The target is a bacterial DNA-binding protein of the MmcQ/YjbR family.

Target sequence: MKKPIAFSFVLDELFSIHPTVKPMFGCHAIYHGEKIVLITRNKPEHAYDNGVWVATTPEHHDSLKSEFPSLRSINLFGSKETAWQNIPAEADDFEEAVLKACAHICKGDKRIGKIPKAKKRKKS

Starting nanobody, numbered sequentially along the chain: QVQLVESGGGLVQAGGSLRLSCAVSGRTFRIILVGWFRQAPGKEREFVAGIFWRSGFTYVADSAKGRFTISRDNAKNSVYLQMDSLKPEDTALYYCAASDDEFLDEEDLEKWMSYWGQGTQVTVSS

Nothing here has been tested at the bench: every structure and every change in binding is a model's prediction.

We begin with the nanobody mutant I32L/F103L, which is expected to be a much weaker binder than the starting design. In CDR1, L32 still meets the target's F77. In CDR3, F103 lies against the target's A55, A83, W84 and K114, whereas leucine keeps only W84 and turns toward I36 and P116. The neighboring binder residue E102 also loses its hydrogen bond to the W84 backbone. A flat ring may seat this loop better, though either swap could be responsible.

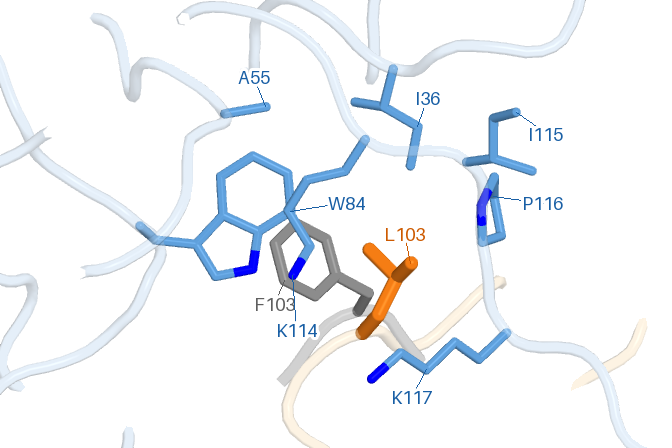
F103L near target A55, W84 and K114, with the old side chain gray, the new one orange and target residues blue. Each close-up shows one of several predicted models, with close polar atoms joined by dashes; a bond that most other predictions lack is treated as absent in the text.

With L33G/D105E, computed binding goes down sharply. The binder's L33 only grazes target F25, and glycine gives up even that. In CDR3, E105 keeps the salt bridge to target K22 and reaches K119 and Y31, but leaves M24. Meanwhile, the binder's F52 comes away from F25. The new polar contacts do not rescue this mutant, perhaps because glycine removes support from the surrounding loops.

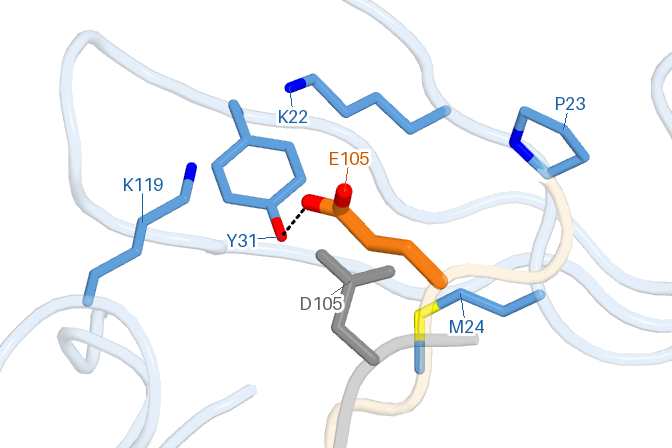
D105E with target K22, M24, Y31 and K119.

Next comes R54A, in CDR2, and the modelled interface improves. Arginine lies along the target's F77 and G78 without forming a salt bridge. Alanine keeps the F77 contact, and the backbone of binder F29 gains a hydrogen bond to target K80. A long, charged side chain probably costs more than it contributes beside this hydrophobic patch. This mutant becomes the parent sequence.

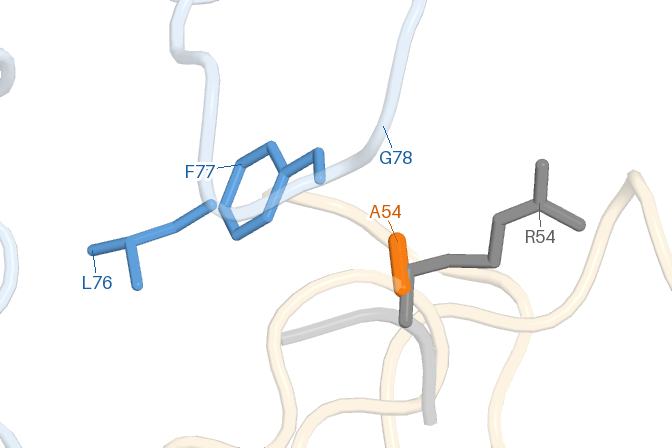
R54A beside target L76, F77 and G78.

For F52L/F57L/E107D, the modelled interaction gets weaker. In CDR2, L52 trades target F25 for L76 while keeping F77, and L57 keeps E45 and L76 but loses K43 and H46. In CDR3, shortening glutamate to aspartate breaks the salt bridge to target K22. The binder's E102 again loses its bond to the W84 backbone. With several contacts gone at once, we cannot single out a swap.

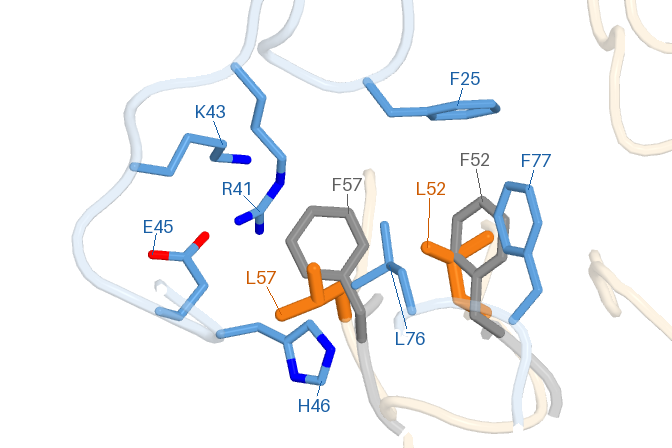
F52L and F57L among target F25, E45, H46, L76 and F77.

Now take S55H/D100Q/L109D, where the modelled interface deteriorates badly. In CDR2, histidine moves the hydrogen bond made by S55 from the backbone of target L76 to that of N75. Q100 drops a faint contact with target K119. The binder's L109 rests against target F25, but aspartate finds no steady partner. Putting a charge where leucine covered an aromatic ring is a plausible cause.

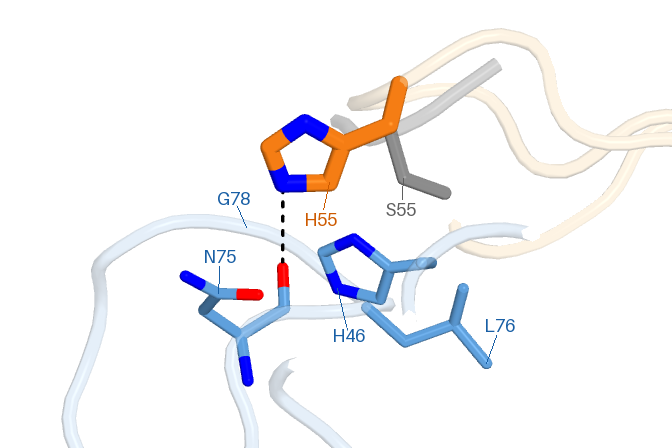
S55H near target N75 and L76.

The mutant F29S/F57L is expected to be a stronger binder. S29 in CDR1 gives up the backbone hydrogen bond to target K80, and L57 stays against target E45, H46 and L76 while leaving K43. The binder's S55 loses a hydrogen bond too, so the contacts do not explain the gain. Still, we learn that F57L, seen earlier in a setback, can belong to an improvement. Both swaps enter the parent sequence.

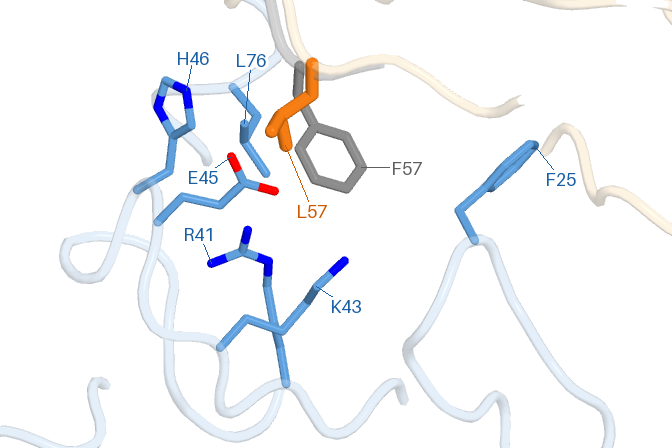
F57L beside target K43, E45, H46 and L76.

Computed binding goes down with L33Y/L104Y/Y115E. Both new tyrosines keep the leucines' contact with target F25, and Y104 adds M24. Binder position 115 has no steady contact before or after. Elsewhere, the binder's W112 leaves target P116 and K117 for F25, and D105 leaves M24. The larger rings may be rearranging CDR3 at a cost that the added contacts do not repay.

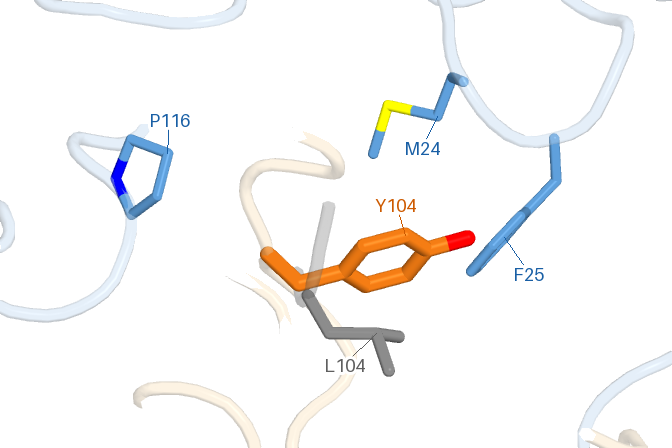
L104Y with target M24, F25 and P116.

When we make A54Y/D105W, the modelled interaction gets weaker. Y54 touches the target's F77 and G78, just as the original arginine did. W105 exchanges target M24 for K22 and Y31, but removes a negative charge from beside a lysine. Either the renewed bulk at 54 or that lost charge could explain the result.

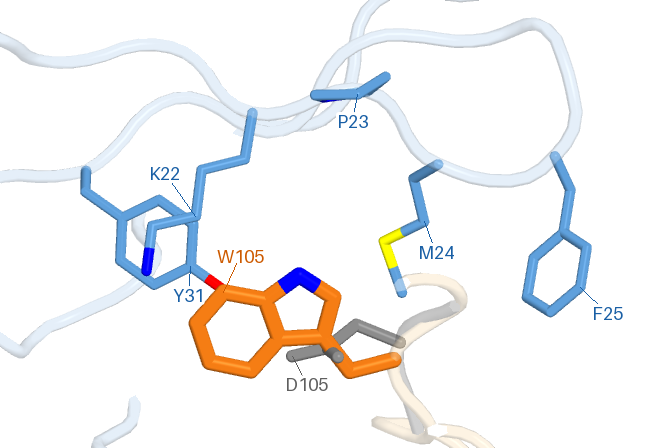
D105W near target K22, M24 and Y31.

With D108I/W112Q/S114D, all in CDR3, the modelled interface improves. Binder positions 108 and 114 had no steady partners; now I108 lies against target K117 and D114 forms a salt bridge with K119. Q112 replaces tryptophan's contacts at target P116 and K117 with a hydrogen bond to the K117 backbone. The binder's D101 also pairs with K119. This lysine-rich tail seems to suit polar and acidic partners, and the three swaps join the parent sequence, sharing the credit.

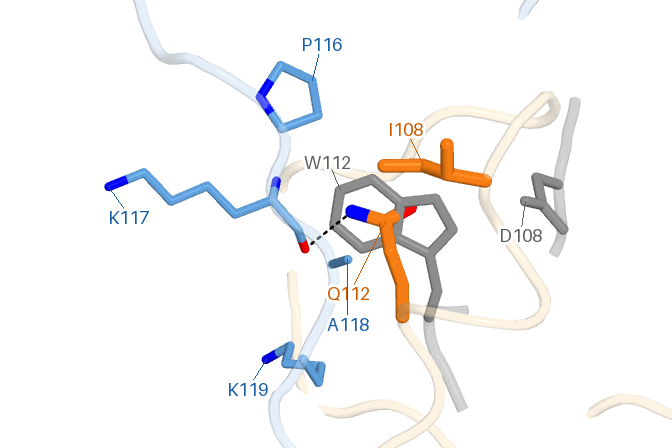
D108I and W112Q along target P116, K117, A118 and K119.

Back in CDR1, S29L/R30K leaves computed binding about where it was. The old residues only brush target K80, and the new ones make no steady contact. There appears to be little at stake on this edge, and the parent sequence stays.

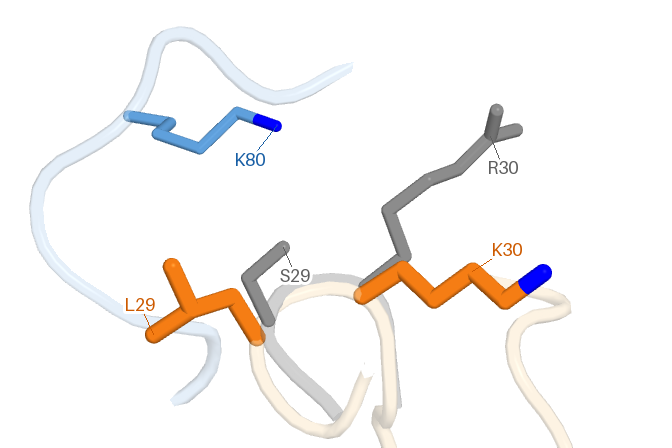
S29L and R30K near target K80.

The mutant D100N/F103L is expected to be a weaker binder. Neutral N100 loses the salt bridge that D100 now makes with target K119. L103 keeps the target's W84 and K114, but shifts from A55 and A83 toward I115 and P116. As with the earlier F103L mutant, binder E102 loses its bond to the W84 backbone. That repetition suggests the ring helps position its neighbor, although F103L is never tested alone.

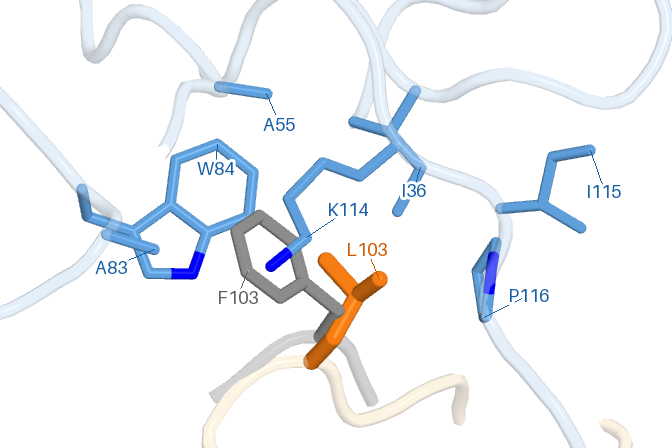
F103L among target A55, A83, W84, K114, I115 and P116.

Under L33D/D114Y, the modelled interaction gets far weaker. D33 loses leucine's light touch on target F25. Y114 gives up the salt bridge to target K119 and merely skims K117 and A118, while binder D100 loses its own bridge to K119. The cause could be a charge at a hydrophobic position, disruption around the lysine, or both.

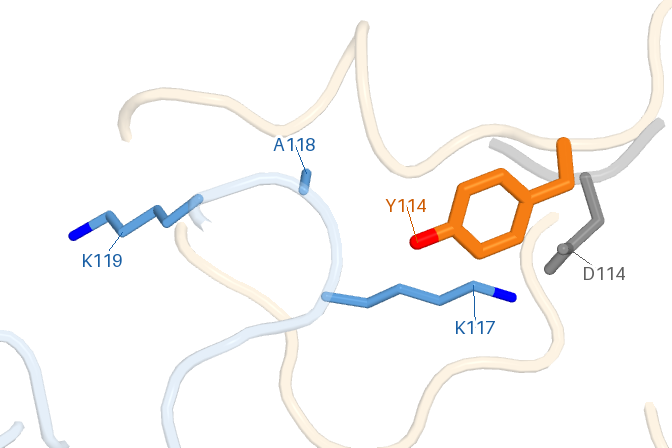
D114Y beside target K117, A118 and K119.

With D114T alone, the modelled interface is essentially unchanged, and we keep the parent sequence. Threonine loses the salt bridge and hardly reaches target K119. That bridge is therefore dispensable, perhaps because the binder's D100 and D101 already serve the same lysine. The previous large drop probably owes more to L33D or to tyrosine's bulk.

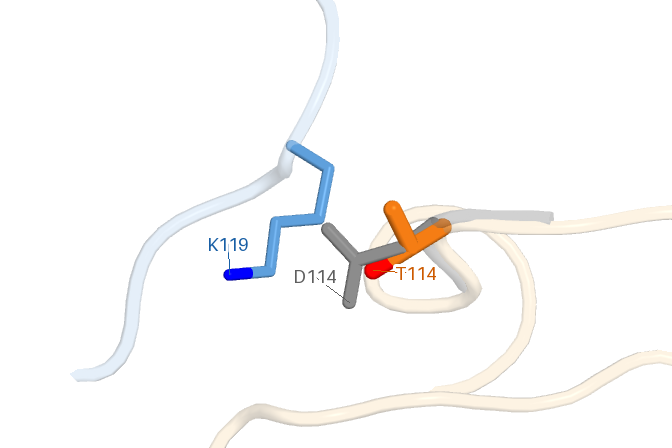
D114T next to target K119.

Computed binding holds steady with F52I, which is not carried forward. The binder's phenylalanine spans target F25 and F77, while isoleucine meets only F77. A nonaromatic hydrophobic residue seems sufficient here, possibly because several other binder residues cover F25.

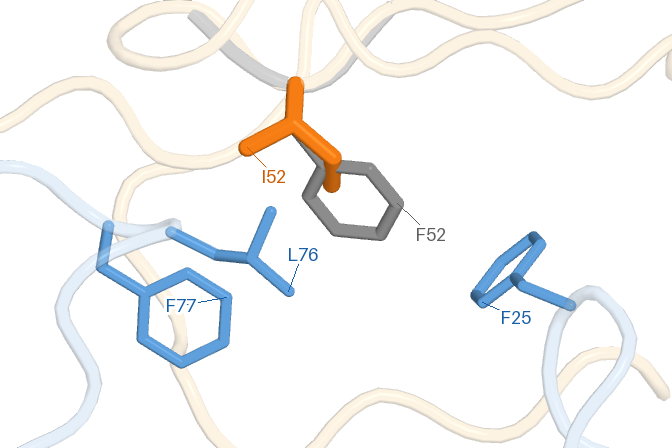
F52I with target F25, L76 and F77.

The single swap L109R makes computed binding go down steeply. Arginine abandons target F25 for a glancing contact with A118, and the whole pose shifts. The binder's I108 moves onto F25, while F52 loses target F77 and L57 loses E45. Here one swap is responsible. Together with the earlier L109D mutant, it suggests that this position needs a hydrophobic side chain and tolerates neither charge.

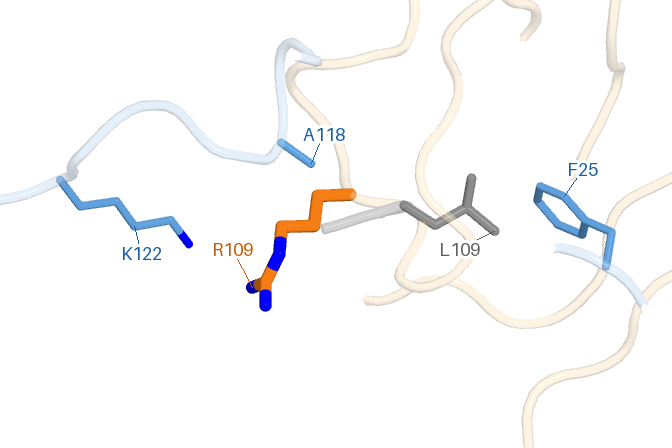
L109R with target F25, A118 and K122.

For E102K/E107V, the modelled interface deteriorates markedly. The binder's E102 side chain hydrogen-bonds to the backbone of target A83 and W84. Lysine cannot accept those bonds, though it keeps the main-chain bond to W84 and finds a salt bridge with target E81. V107 loses the bridge to target K22. One new ion pair appears to be a poor trade for what the two glutamates provide.

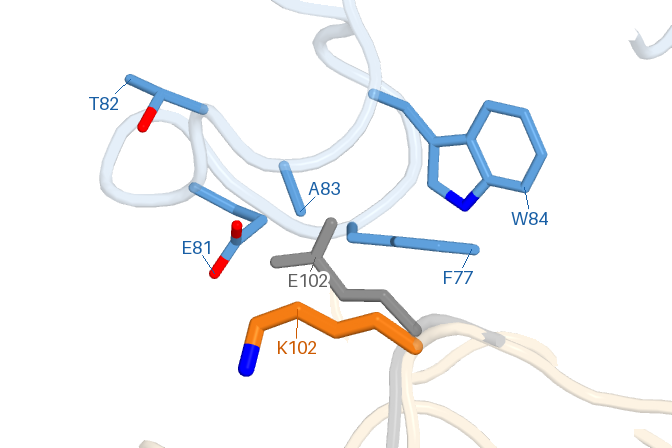
E102K among target F77, E81, T82, A83 and W84.

The mutant I32V/D101E is expected to bind about as well as the parent sequence, which we retain. V32 still touches target F77, and E101 still forms a salt bridge with K119. Each swap preserves the chemistry, and these sites seem to absorb a one-carbon difference.

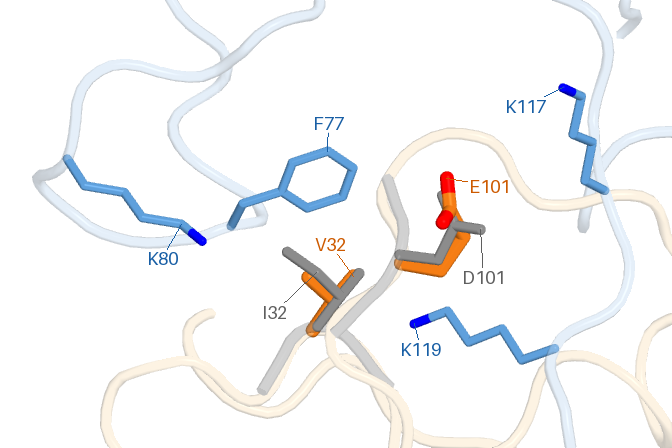
I32V and D101E with target F77, K80, K117 and K119.

With D114H, the modelled interaction is neither appreciably stronger nor weaker, so the parent sequence stands. Histidine stays against target K119 without a salt bridge, and binder D101 loses its bridge as well. As with threonine, no single ion pair here looks decisive.

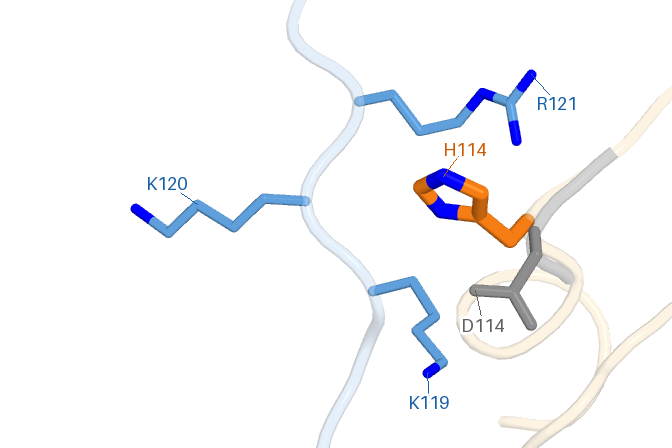
D114H beside target K119, K120 and R121.

The best design overall carries F29S/R54A/F57L/D108I/W112Q/S114D. It is expected to be a much stronger binder than the starting nanobody, and its interface is predicted with confidence.

Final sequence: QVQLVESGGGLVQAGGSLRLSCAVSGRTSRIILVGWFRQAPGKEREFVAGIFWASGLTYVADSAKGRFTISRDNAKNSVYLQMDSLKPEDTALYYCAASDDEFLDEEILEKQMDYWGQGTQVTVSS

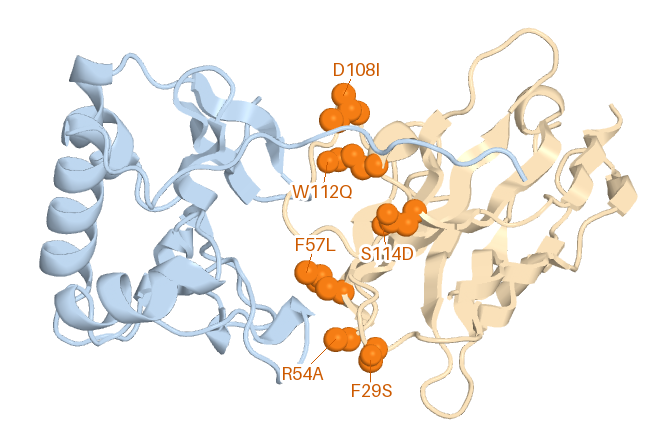
The final complex, with the target pale blue, the binder pale orange and side chains that differ from the start as orange spheres.

So what does this target want? The predictions favor hydrophobic cover for its F25, L76 and F77. The binder's L109, alongside Y59 and L104, covers F25, and L109 has the clearest support from a single swap. Positions 32 and 52 meet F77 and accept valine and isoleucine respectively. Near target L76 and F77, the favored arrangement is a small alanine at 54, with serine at 55 and leucine at 57.

In CDR3, the predictions favor E102 hydrogen-bonded to the backbone of target A83 and W84, with the ring of F103 beside it, though that evidence comes from combined swaps. The best design also keeps E106 against the backbone of target M24 and F25, and the acids D105 and E107 at K22. Along the target's basic tail, it places I108 and Q112 at K117 and a cluster of acids at K119, of which D114 is replaceable.

Above all, the predictions argue against a charge at binder position 109. More tentatively, they argue against bulk at 54, replacing L33 or F103, and removing the acids at 100, 102, 105 and 107. An added contact or salt bridge is no guarantee of better computed binding, especially when it comes at the expense of contacts around the target's F25 or W84.